The target is a protein from Methanomicrobiales that contains an ATP-dependent zinc protease domain. Its binding site spans several strands, the helices beside them and a few loop residues.

Target sequence: MDADDIREELVFAAQEAALADRFGIPPDALVPLLFSLRYGGDWSYAAEGLTAISAVKKTTVYDDERLIGYSLEETYLFVDPVLLHREGTVYRLEKCGSAPARLLVKRPYRLRLGARRIIRATVHPLERTIRAEDLGAAEMTFTGSTAYGIDHEMEHLAGREIRGEGLRTFRFG

Starting design, a 66-residue minibinder: MELNLRLSEKAVWFFRILSEDPENGIYRFEVEFVSGRKEVVEVRAKSSKEALRIALFIIYNFLDDS

Co-folded model of the target and the binder:
Amino acid sequence: MDADDIREELVFAAQEAALADRFGIPPDALVPLLFSLRYGGDWSYAAEGLTAISAVKKTTVYDDERLIGYSLEETYLFVDPVLLHREGTVYRLEKCGSAPARLLVKRPYRLRLGARRIIRATVHPLERTIRAEDLGAAEMTFTGSTAYGIDHEMEHLAGREIRGEGLRTFRFG
Amino acid sequence: MELNLRLSEKAVWFFRILSEDPENGIYRFEVEFVSGRKEVVEVRAKSSKEALRIALFIIYNFLDDS
């Protein structure tokens, strides 16, 4: 998604601008986080002198006492991310943007990512709140689907096309 | 810190068990969306644990408040 389109859509709400200032990051760096919270999924943003990605980590929770279930969602925002290490191989069926075809791509099972700033926003379904933590300049390690999503977004930042093999048409059973 | 940001109205807060009928393998769950709307999802399964797993998959991958 184009940075200018995103900026216009957000309309610089005072709360969003104050949030960026409070974390000490450029307002545009907040875009992937806002999009993950609003629309779900992982996002990437690149402009001159600034890159950012968001990645959502989901944990399924069932509360036996309340007899309710939910997805605990932690959205990570990485400002100026740097991929430090990739390990392992899994094959993923991926679709990117508006592209109609899915590709079978290789992804690391585990990766380590550094960033100038890491912010974690957690949606708390029972309290109906969103809480954020500033994790500062740091490195983090991810495995599984979160790692695949991060690797995918890092390819977008690098300007590379998602590479993989086209799949034969199949039908769902 | 608590954020005052708007989530999608179509997102799901949580779901809860409405009824369990293990003899017939029918389990019903009520889903509550951020908008406040509620929908019922009915799952056929061999156990309550299986029903819960299926319900989680359906609710968080296919259902929305549209």

All structures and effects on binding described here are computed predictions, and none is a measurement. Each round edits the incumbent, the best design so far.

Round 1 tests F15Y. Binder F15, in the second strand, lies against target G69 and shares a backbone hydrogen bond with it. The mutation is predicted to compromise affinity, and the starting design stays. The variant cannot be placed reliably on the target, so one can only suppose that the added hydroxyl fits poorly here.

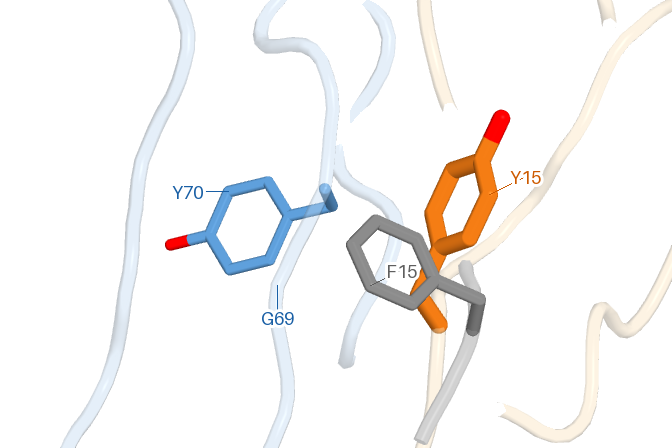
F15Y beside target G69 and Y70, with the old side chain gray, the new one orange and target residues blue. Only one of the repeated predictions is pictured each time, with dashes for its possible hydrogen bonds; some don't hold up in repeat predictions, and the text doesn't count them.

Round 2 tests F14L+L52M. Binder F14, in the second strand, grazes the target around Y70 and L126, while binder L52, in the helix, rests on target Y62. This variant is expected to bind more loosely than the incumbent and is set aside. No dependable complex emerges, and the pair alone cannot show which edit is responsible.

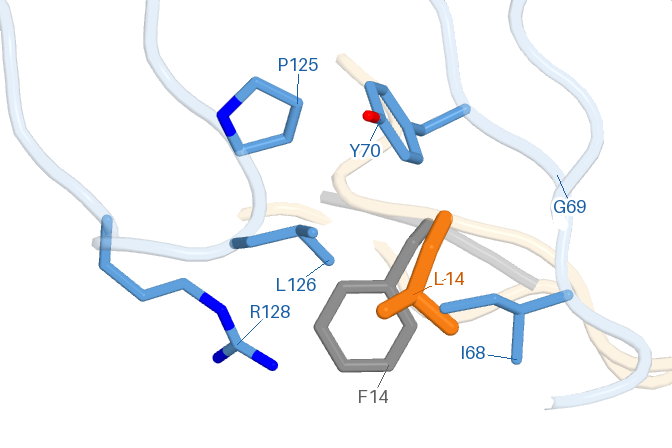
F14L among target I68, Y70, L126 and R128.

Round 3 tests Y60F. Binder Y60, in the helix, contacts target Y70 and S71 and hydrogen-bonds to the S71 backbone. There is reason to expect that Y60F makes binding stronger, and the variant becomes the incumbent. F60 gives up the hydrogen bond but keeps both neighbors and adds target T60 and G69. Elsewhere, binder F15 reaches target Y62, while binder R16, I17 and L56 lose contacts. Without the hydroxyl, the ring probably settles more fully against the target's strands.

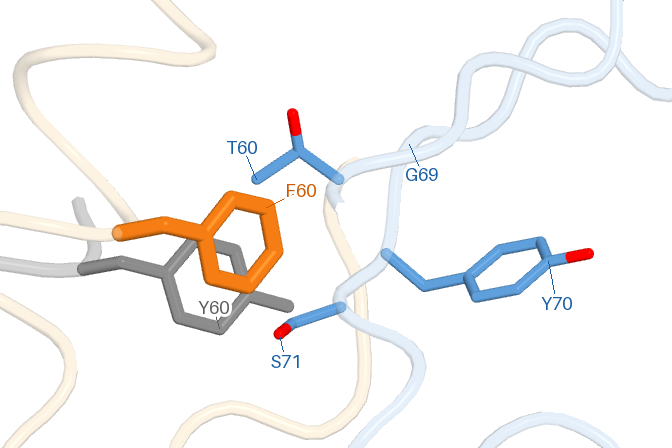
Y60F with target T60, G69, Y70 and S71.

Round 4 tests F60Q, replacing the ring that now covers target T60, G69, Y70 and S71. By prediction, the variant binds far less strongly, so F60 stays. Its position on the target is uncertain. Together with tyrosine, glutamine suggests that this patch prefers a flat, wholly nonpolar side chain.

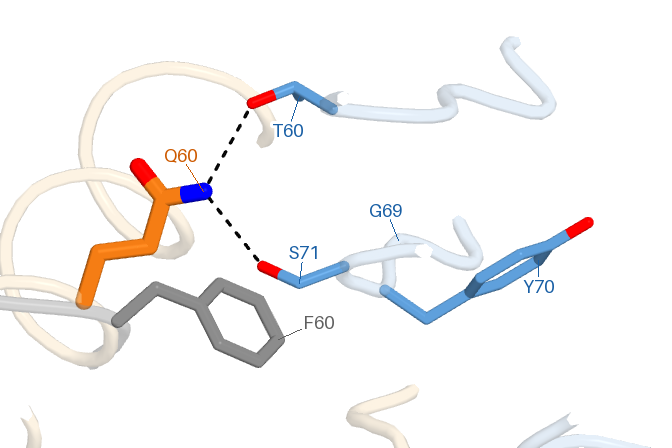
F60Q with target T60, G69, Y70 and S71.

Round 5 tests W13K+F14Q in the binder's second strand. W13 leans on target P125 and R128, and F14 on target Y70 and L126. The computed result for binding is a large loss relative to the incumbent, with no trustworthy arrangement of the two chains. Exchanging both aromatics for flexible polar groups probably removes much packing surface, though their shares cannot be separated.

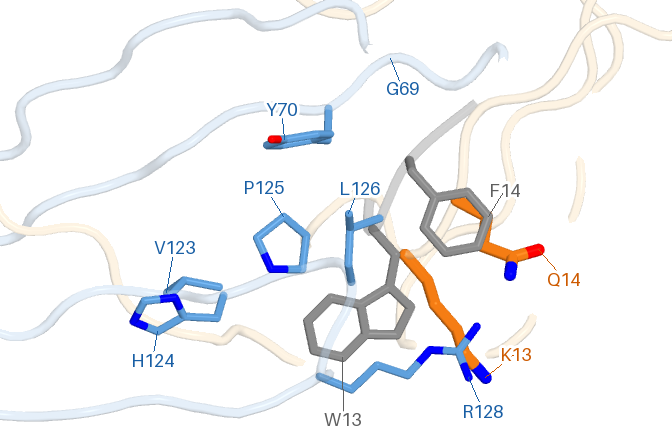
W13K+F14Q overlaid on the incumbent's pose, near target Y70, P125, L126 and R128.

Round 6 tests W13R, changing only the binder tryptophan that meets target P125 and R128. In the modelled complex, the edit greatly hurts binding. R13 still touches both residues and hydrogen-bonds to the backbone of target P125 and L126, but it brings positive charge close to target R128. The new bonds apparently cannot offset that repulsion and the loss of the broad indole ring.

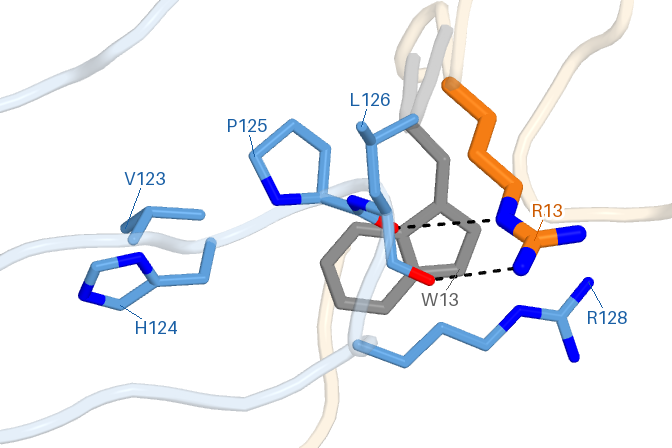
W13R beside target V123, P125, L126 and R128.

Round 7 tests F14L alone, at the binder ring lying against target Y70 and L126. The mutation is predicted to compromise affinity severely, and it yields no reliable structure of the complex. Leucine is also nonpolar, so the size or flatness of phenylalanine seems to matter beyond its hydrophobicity.

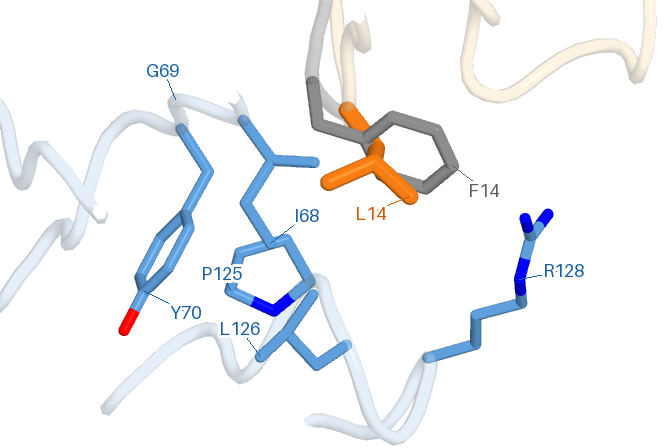
F14L with target I68, Y70, L126 and R128.

Round 8 tests F15Q. Binder F15 now touches target Y62 as well as G69, its backbone partner. The variant is expected to bind much more loosely, and its contacts cannot be assigned with confidence. Glutamine and tyrosine can both make the same backbone bond, so their losses point to a need for the plain nonpolar ring.

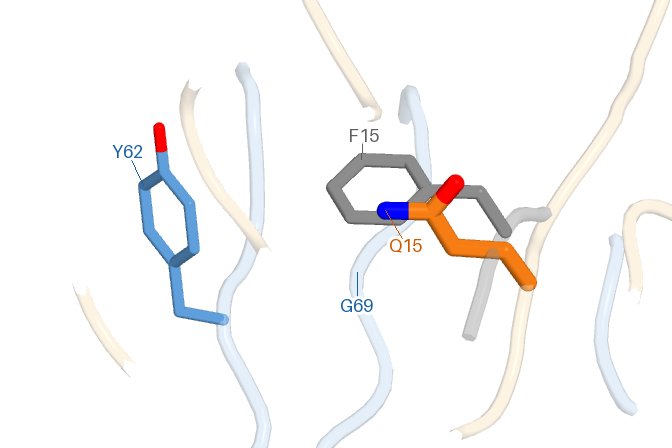
F15Q beside target Y62 and G69.

Round 9 tests W13Y, putting a different aromatic where binder W13 meets target P125 and R128. There is reason to expect that this makes binding far weaker. No clear binding geometry is available to explain why, but a single ring may be too small to stand in for indole. The incumbent still carries only Y60F.

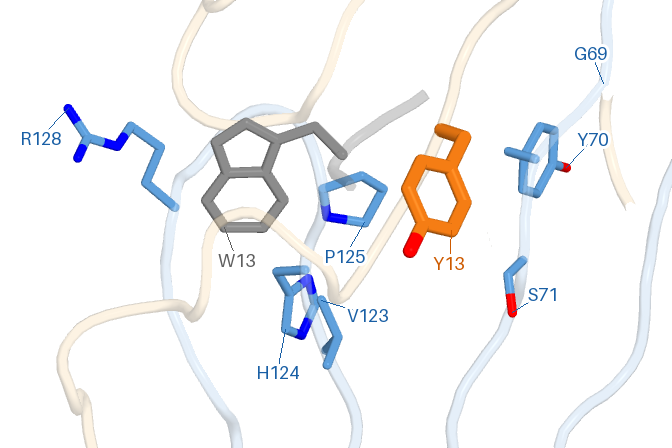
W13Y near target Y70, V123, P125 and R128.

Round 10 tests S66R at the binder's C terminus, where serine hydrogen-bonds to target K58 and E73. The variant is predicted to bind more strongly and becomes the incumbent. R66 forms a salt bridge with target E73 and lies along target Y39 and G40, while binder W13 gains contact with target V123. The charge pair and added packing probably outweigh the nearness of the target's positive K58.

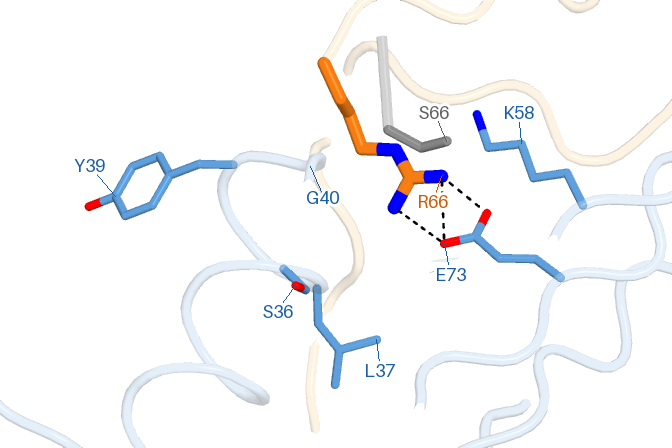
S66R among target Y39, G40, K58 and E73.

Round 11 tests L5P. Binder L5 sits in the loop after the first strand and contacts target L37. The computed outcome is a loss of binding relative to the incumbent. P5 touches target L37 and I130, but binder S8 loses its backbone hydrogen bond to target L37, and binder L7 and W13 part from target V123. Proline's constrained backbone probably shifts the loop at its neighbors' expense.

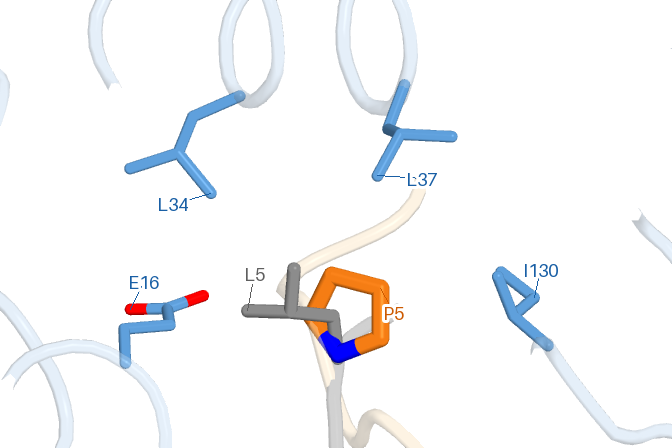
L5P with target E16, L34, L37 and I130.

Round 12 tests L5R+L52K, replacing the binder leucines that rest on target L37 and Y62, respectively. The pair is predicted to hurt binding greatly. The binder adopts a different pose, in which R5 contacts target L37 and forms a salt bridge with target E73, while K52 contacts target Y62 and pairs with target D64. Salt bridges in a rearranged complex need not repay the loss of the original fit.

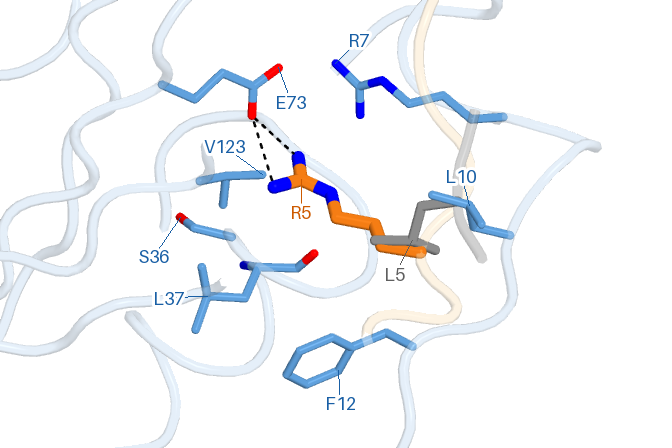
L5R near target S36, L37 and E73, with the incumbent overlaid on the variant's pose.

Round 13 tests L5R by itself, again at the leucine touching target L37. The mutation sharply compromises predicted affinity, leaving no well-defined pose. This edit is therefore enough for a large loss without L52K, probably because a charged group suits the nonpolar surface around target L37 poorly.

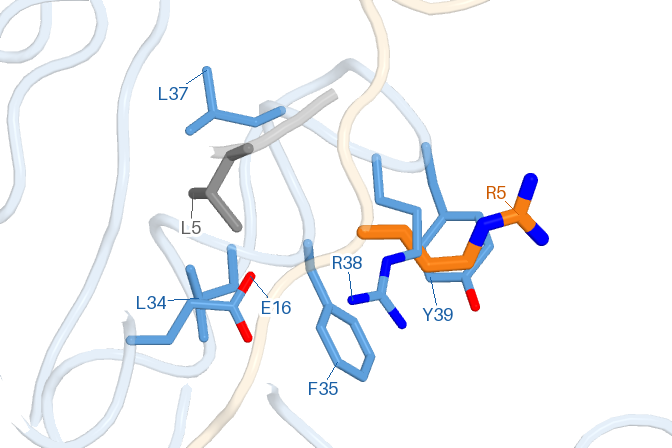
L5R overlaid on the incumbent's pose, near target E16, L34, L37 and R38.

Round 14 tests R66N. Binder R66 pairs with target E73 and lies against target Y39 and G40. The variant is expected to bind more loosely, so R66 stays. N66 makes hydrogen bonds with target G40, K58 and E73, but lacks the salt bridge and the packing on Y39. As with serine, a short neutral side chain seems to offer less here than a long positive one.

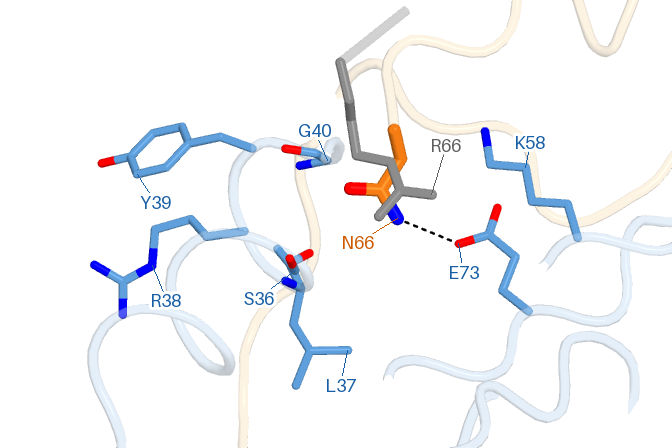
R66N among target Y39, G40, K58 and E73.

Round 15 tests L5F+L56V. Binder L5 contacts target L37, while binder L56, in the helix, only brushes target T60 and V61. There is reason to expect binding that is neither stronger nor weaker, and the incumbent is retained. F5 spreads over target L34, L37 and R38, and V56 meets target T60 and Y62, but binder F15 and F60 lose some packing. These changes may cancel, and position 5 appears to accept another large nonpolar residue, at least in this pairing.

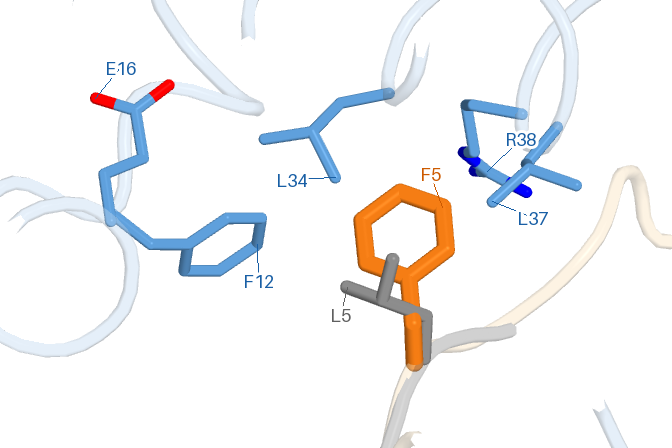
L5F with target E16, L34, L37 and R38.

Round 16 tests N4F+L52M. Binder N4, in the loop after the first strand, touches target Q15, and binder L52 rests on target Y62. The variant is predicted to bind more strongly, and both edits enter the incumbent. F4 lies against target E16, M52 keeps the Y62 contact, and binder I17 gains packing on target L67, although binder M1 and E2 lose contacts. The ring may cover more of the target's helix, or flexible methionine may fit Y62 better, but neither edit can be credited alone.

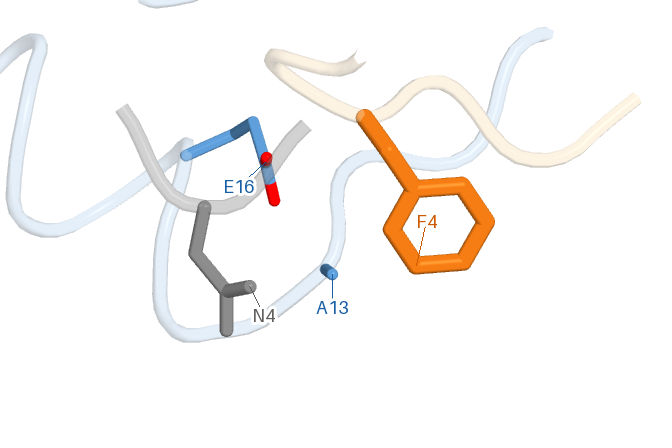
N4F near target A13 and E16, with the earlier binder overlaid on the variant's pose.

Round 17 tests F4W+F60Y. Binder F4 contacts target E16, and binder F60 covers target T60, G69, Y70 and S71. The computed result is a large loss of binding relative to the incumbent, with no reliable complex to inspect. Round 3 suggests that restoring the hydroxyl contributes, but the effect of tryptophan at position 4 remains unresolved.

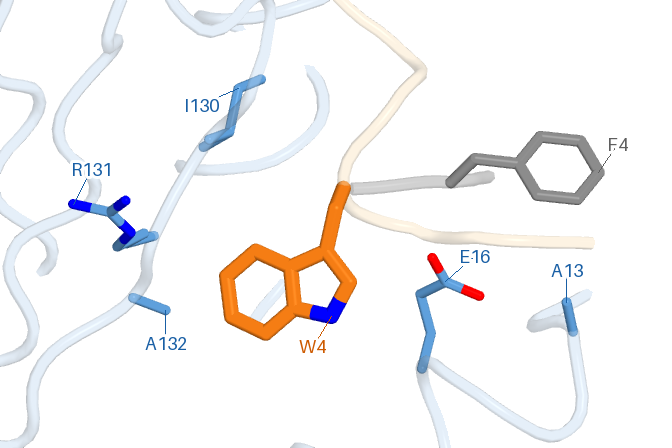
F4W overlaid on the incumbent's pose, near target A13, E16, I130 and A132.

The best design overall comes from round 16. It carries N4F+L52M+Y60F+S66R and is predicted to bind far better than the start, through a confidently modelled interface.

Final sequence: MELFLRLSEKAVWFFRILSEDPENGIYRFEVEFVSGRKEVVEVRAKSSKEAMRIALFIIFNFLDDR

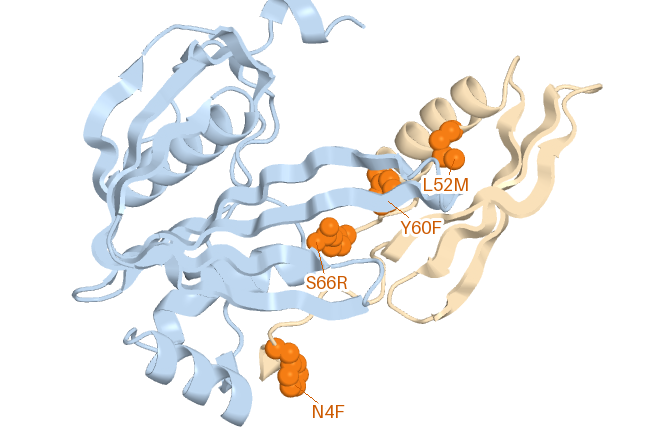
The whole final complex, with the target pale blue, the binder pale orange and side chains that differ from the start as orange spheres.

Against this target, the predictions favor an aromatic second strand in the binder: tryptophan at 13 against target V123, P125 and R128, phenylalanine at 14 against target I68, Y70, L126 and R128, and phenylalanine at 15 over target G69. Backbone hydrogen bonds from binder F15 and I17 join this strand to the target's, and binder E32, never varied, pairs with target R128. Binder position 60 does best with phenylalanine, and position 66 with an arginine that reaches target E73.

In the binder's first loop, the favored design holds nonpolar side chains at 5 and 7 against target L37 and I130, with a backbone that lets binder S8 bond to target L37. Phenylalanine at 4 and methionine at 52 are supported as a pair. The predictions argue against smaller side chains at 13 and 14, positive charge at 13, a hydroxyl or amide at 15 or 60, and proline or arginine at 5, even when the replacement offers new contacts of its own.